Engineer: The target is a carrier domain-containing protein from Pseudomonadota. How does the starting minibinder sit on it?

Target: MQHLEAVRNILGDVLNLGERKHTLTASSVLLGNIPELDSMAVVNVITALEEYFDFSVDDDEISAQTFETLGSLALFVEHKLSH

Starting design: SRLRRLRSENQRPLLRFHIVYNILLEEARDNPEARELAEEARELLDLAEYVDDEEFVIIFNRIQNAFDEVFRILAAEAAEEEEEEEEEEEEEEQ

Computed backbone of the complex, before any changes:
Amino acid sequence: MQHLEAVRNILGDVLNLGERKHTLTASSVLLGNIPELDSMAVVNVITALEEYFDFSVDDDEISAQTFETLGSLALFVEHKLSH
Amino acid sequence: SRLRRLRSENQRPLLRFHIVYNILLEEARDNPEARELAEEARELLDLAEYVDDEEFVIIFNRIQNAFDEVFRILAAEAAEEEEEEEEEEEEEEQ
Repeated sequence: MQHLEAVRNILGDVLNLGERKHTLTASSVLLGNIPELDSMAVVNVITALEEYFDFSVDDDEISAQTFETLGSLALFVEHKLSH
Repeated sequence: SRLRRLRSENQRPLLRFHIVYNILLEEARDNPEARELAEEARELLDLAEYVDDEEFVIIFNRIQNAFDEVFRILAAEAAEEEEEEEEEEEEEEQ
């Protein structure tokens, strides 16, 4: 999974996880499992991804599956960059 | 170029809240309480563009609180499911 480390770092920065970001793996559940991941955090993560990877996210490109795990979020990034 | 920057800055977060709504509606589709909260937030999101500055702050905060309560409900459901799975595994091992 090519972008896992970068996405983990972005989550750690946006959510202010500090050393806790290192506990995140590709299978780590995000929604409902990370208290810091609230409504504004989702917005901020999307914005940070757009800025770091230099792409734009449309409203209909994101689903609950996209934010299910760190791995699914990293796969979303991989797909955006491949197209 | 006396454009109200505040309005432009608030427009972007409102558009992104549609994404939050879509995520939470999918996650909460089998939970009536969570669905009601997500729908209330959706209605407030539609209203936010038509209210004055003072009411906008109130509405925006209400949207966040409703969404964040859905997040809390989902976290509680995940914890219950984990507890139930542990109990089922123990019973099967007997």

Analyst: Helix 1 lays F17, I19, V20 and I23 across a largely hydrophobic target surface, flanked by polar contacts from R16 and E26. Helix 3 lies near target G32 and S39. All structures and binding outcomes here are computed predictions, not assay measurements.

Engineer: What do the binder mutations I23->E and F60->G do?

Analyst: Predicted affinity decreases sharply, and the model cannot place the binder reliably. I23 nestles among target L31, I62 and A64, where burying a charge is probably costly. F60 only grazes target M40, but glycine may weaken helix 3.

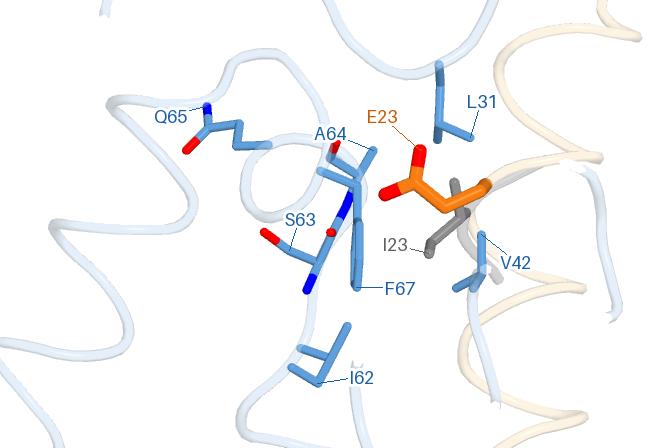
I23->E near target L31, I62 and A64, with the old side chain gray, the new one orange and target residues blue. Dashes in these pictures mark polar contacts in a single prediction; the text goes by what most predictions agree on, which may be fewer bonds.

Engineer: And F17->L with F67->S?

Analyst: The pair is predicted to be very damaging, leaving the binding mode uncertain. F17 covers target S39, M40 and V43, and binder F67 also meets S39. Smaller side chains plausibly leave this patch poorly covered.

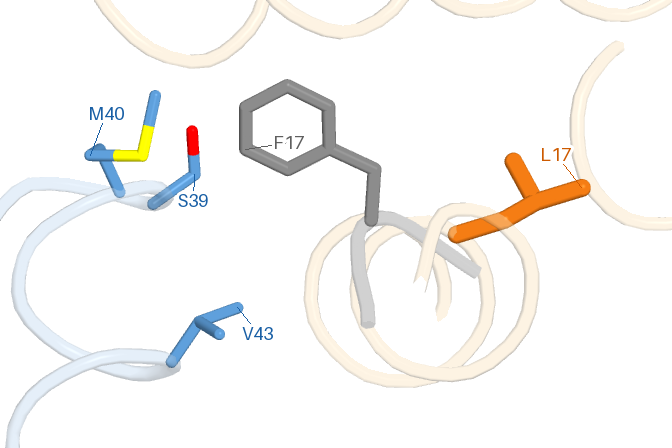
F17->L beside target S39, M40 and V43.

Engineer: What about R16->S and E26->A, both in helix 1?

Analyst: Predicted affinity decreases greatly, with no dependable placement. R16 forms a salt bridge with target E50 and a hydrogen bond to the target's V57 backbone, while E26 bonds to its A64 backbone. Serine is too short to stand in, and alanine has no polar group.

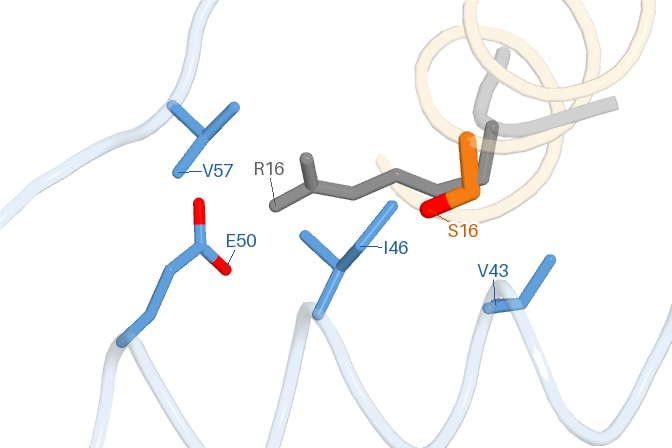
R16->S with target V43, I46, E50 and V57.

Engineer: How do E27->A and Q64->V fare?

Analyst: Predicted affinity increases, so this design becomes the parent. Position 27 goes from resting against target A64 to brushing it and L31. Position 64 leaves target M40 and skims S39, while F71 gains target L37. Trimming polar side chains may let the helices settle, though either mutation could be responsible.

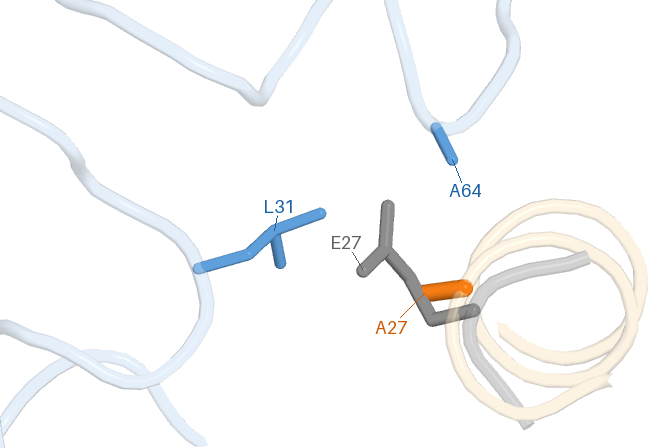
E27->A near target L31 and A64.

Engineer: Does R12->A with L74->F change anything?

Analyst: It is predicted to be damaging. Phenylalanine turns a glancing contact with target G32 into fuller packing there and against L31, but R12's salt bridge to target E50 disappears. The added surface may not repay the lost charge pair.

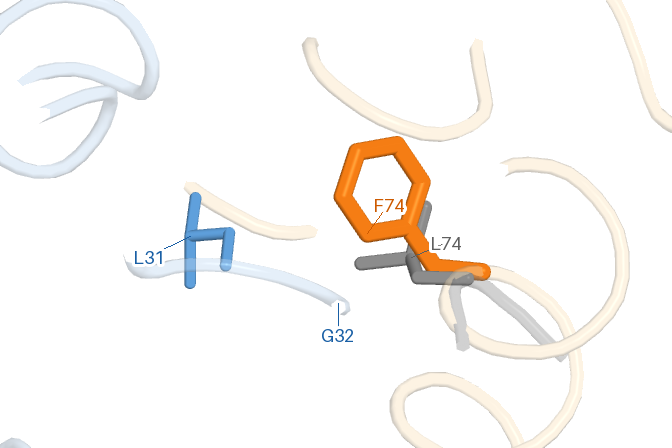
L74->F beside target L31 and G32.

Engineer: What happens with E26->L and D68->S?

Analyst: Predicted affinity decreases steeply. Leucine still touches target A64 but cannot hydrogen-bond to its backbone. Serine gives up D68's bonds to the backbone and side chain of target S39, and F71 loses target V42. Those bonds seem to outweigh any relief from removing a negative charge near target D38.

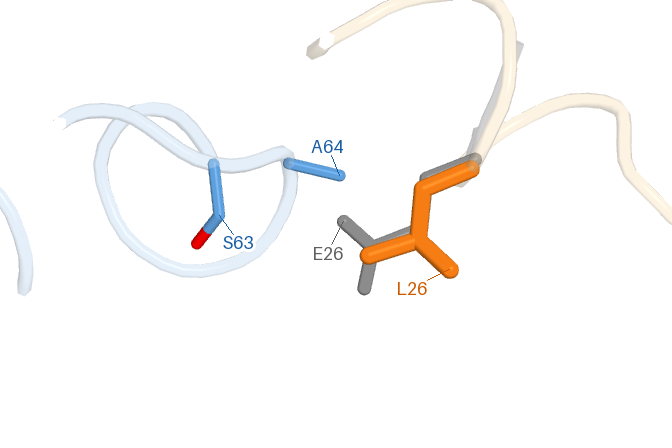
E26->L next to target S63 and A64.

Engineer: And I23->M together with E26->K?

Analyst: That is predicted to be severely damaging. Methionine keeps most of isoleucine's neighbours, trading target I62 for V42, and F71 gains target L31. Lysine only grazes target A64 and loses the backbone bond, a plausible cause, although methionine may also fit less well.

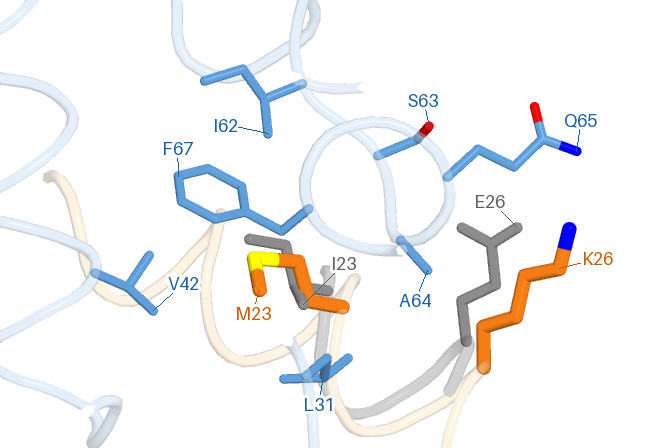
I23->M and E26->K among target L31, V42, I62 and A64.

Engineer: What comes of I19->G in helix 1 and A78->R in helix 3?

Analyst: They are predicted to be advantageous and carry forward. Glycine gives up most of I19's contact with target I46, D59 and I62, but R16 gains I46 and H18 gains D59, perhaps using the freed room. Position 78, formerly grazing target G32, now reaches V29 and N33. D68 also gains contact with target D38, while I23 loses target A64. The two mutations' contributions cannot be separated.

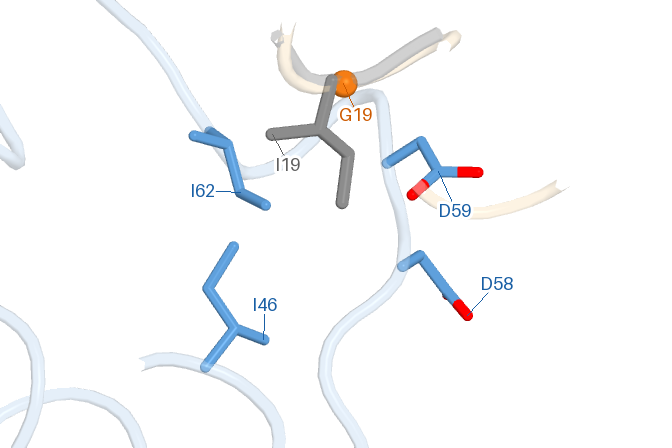
I19->G facing target I46, D59 and I62.

Engineer: How does this parent respond to F17->V and F71->D?

Analyst: Predicted affinity decreases drastically, and no convincing complex emerges. F71 spans target L31, L37, D38, S39 and V42, so aspartate would put a charge among hydrophobic groups and beside another acid. Valine probably covers too little of F17's patch.

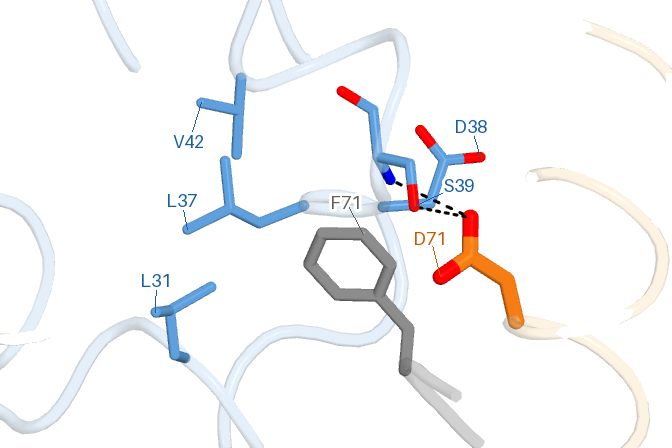
F71->D among target L31, L37, D38, S39 and V42.

Engineer: What about R16->Y with D68->L?

Analyst: These are predicted to be highly damaging, with the binder's position unresolved. R16 by now pairs with both target E50 and D59, which neutral tyrosine cannot match. Leucine cannot reproduce D68's hydrogen bonds to target S39.

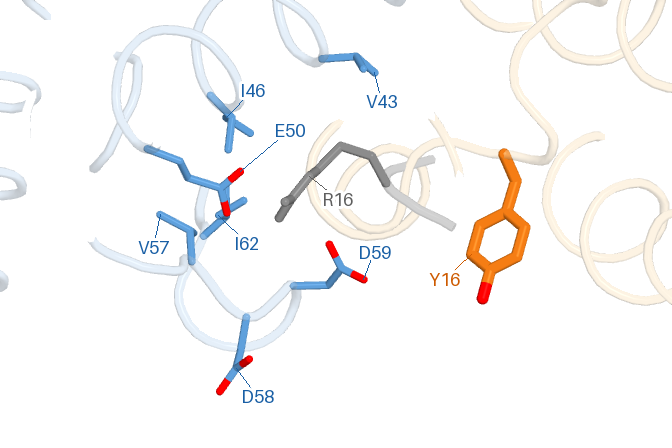
R16->Y, overlaid on the parent's pose, near target E50, V57 and D59.

Engineer: And N22->L with E26->Q?

Analyst: Predicted affinity decreases. Leucine loses N22's hydrogen bond to the backbone of target D59, and H18 slips off that residue. Glutamine stays against target A64 without the backbone bond, suggesting that the bond favors a charged acceptor.

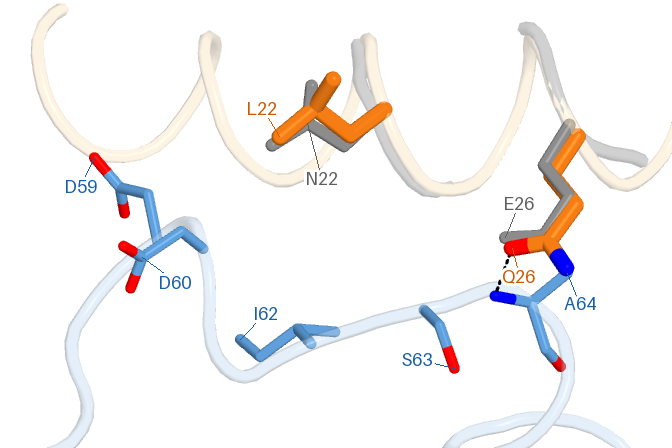
E26->Q and N22->L along target D59, D60 and A64.

Engineer: Where do F17->T and G19->N lead?

Analyst: To a large decrease in predicted affinity. Asparagine improves on glycine's faint contacts, touching target I46 and I62 and bonding to the D58 and D59 backbone. However, threonine makes no lasting contact, D68 loses its packing against target D38, and F71 loses target L37. The new bonds seemingly cannot offset these losses.

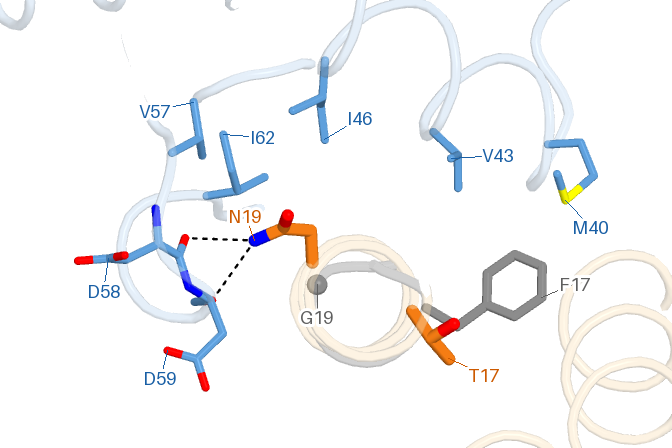
G19->N and F17->T near target M40, V43, D58 and D59.

Engineer: What do V20->M and V64->L do?

Analyst: They are predicted to be strongly damaging. Methionine adds target S39 to valine's V42 contact, and leucine reaches target M40 where valine skimmed S39. Meanwhile F17 loses S39, and I23 trades target L31 and F67 for A64. The extra bulk may displace neighbouring side chains.

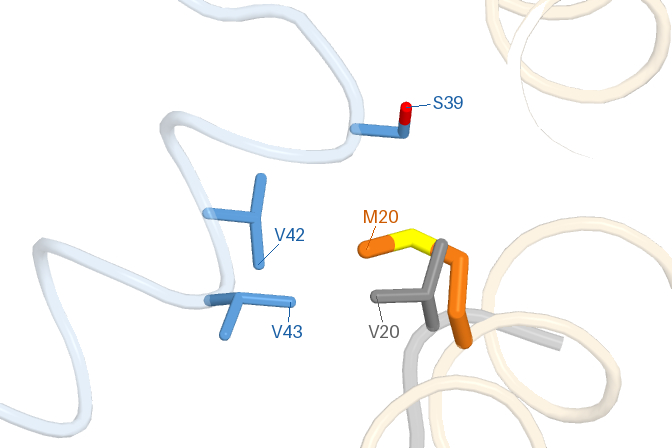
V20->M beside target S39, V42 and V43.

Engineer: How about A27->L and F60->L?

Analyst: Predicted affinity decreases substantially. L27 presses against target L31 and A64, where alanine has only slight contact, and I23 again trades target L31 and F67 for A64, possibly through crowding. Position 60 and P13 both lose touch with target M40.

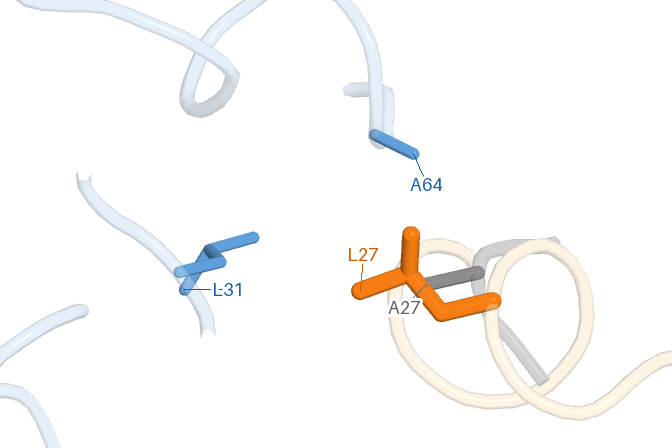
A27->L against target L31 and A64.

Engineer: And F67->T with D68->W, neighbours in helix 3?

Analyst: The design is predicted to be far weaker, with no trustworthy docking. Both original residues meet target S39. Threonine removes the ring, while tryptophan puts a bulky group in place of a compact hydrogen-bond acceptor.

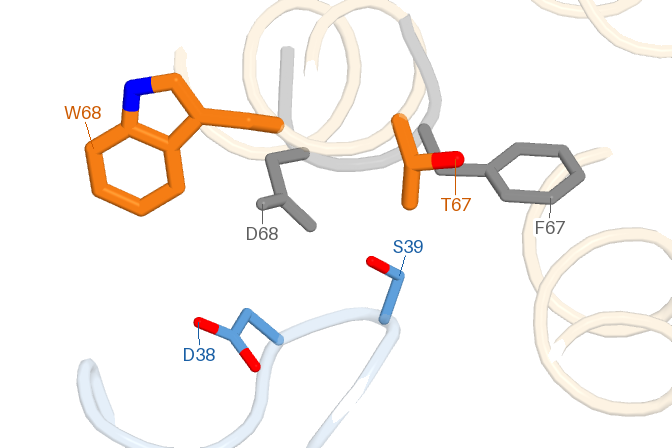
D68->W and F67->T, overlaid on the parent's pose, near target D38 and S39.

Engineer: What about N10->L and L15->E?

Analyst: Predicted affinity increases, and both are kept. Position 10 has no lasting target contact before or after, and position 15 only brushes target D59 either way, so the contacts do not explain the gain.

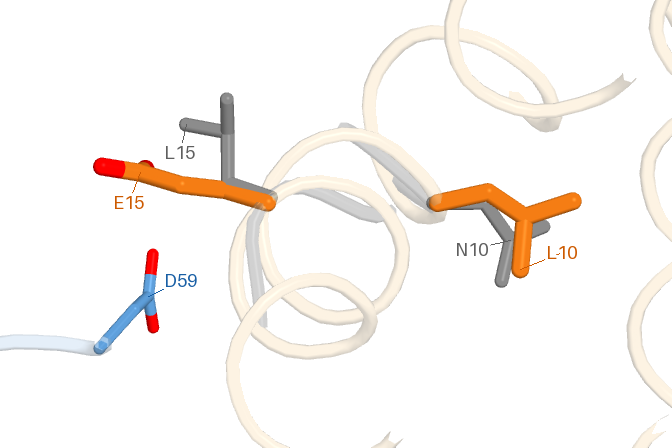
L15->E and N10->L, with target D59.

Engineer: Which design is best overall?

Analyst: That last one, combining N10->L, L15->E, I19->G, E27->A, Q64->V and A78->R. Its interface is confidently modelled, and its predicted affinity is far above the start's.

Final design: SRLRRLRSELQRPLERFHGVYNILLEAARDNPEARELAEEARELLDLAEYVDDEEFVIIFNRIVNAFDEVFRILAAERAEEEEEEEEEEEEEEQ

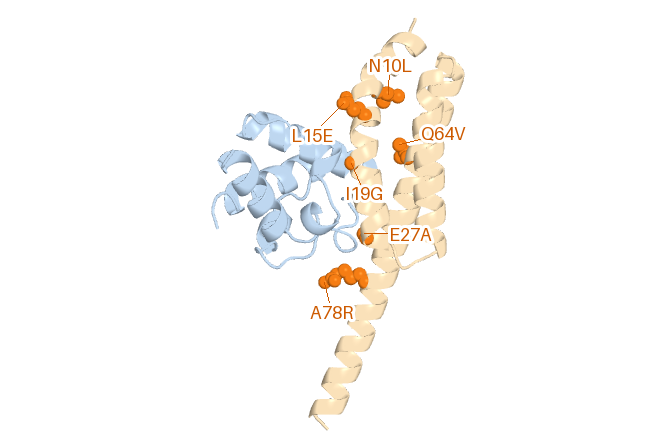
The whole final complex, with the target pale blue, the binder pale orange and side chains that differ from the start as orange spheres.

Engineer: So what does this target want from a binder?

Analyst: The predictions favor a hydrophobic centre: F17, F67 and F71 around target S39, compact V20 against target V42, and I23 between target L31 and I62. Around it they favor R12 and R16 facing target E50, and hydrogen bonds from N22, E26 and D68 to the backbone of target D59, A64 and S39, respectively. Small residues at 19, 27 and 64 and a long arginine at 78 accompany predicted gains.

Since every mutation comes paired, individual roles remain inferences. Still, the predictions argue against shrinking the central aromatics, putting acids at 23 or 71, adding bulk at 20, 27 or 64, and trading hydrogen bonds or salt bridges for hydrophobic surface.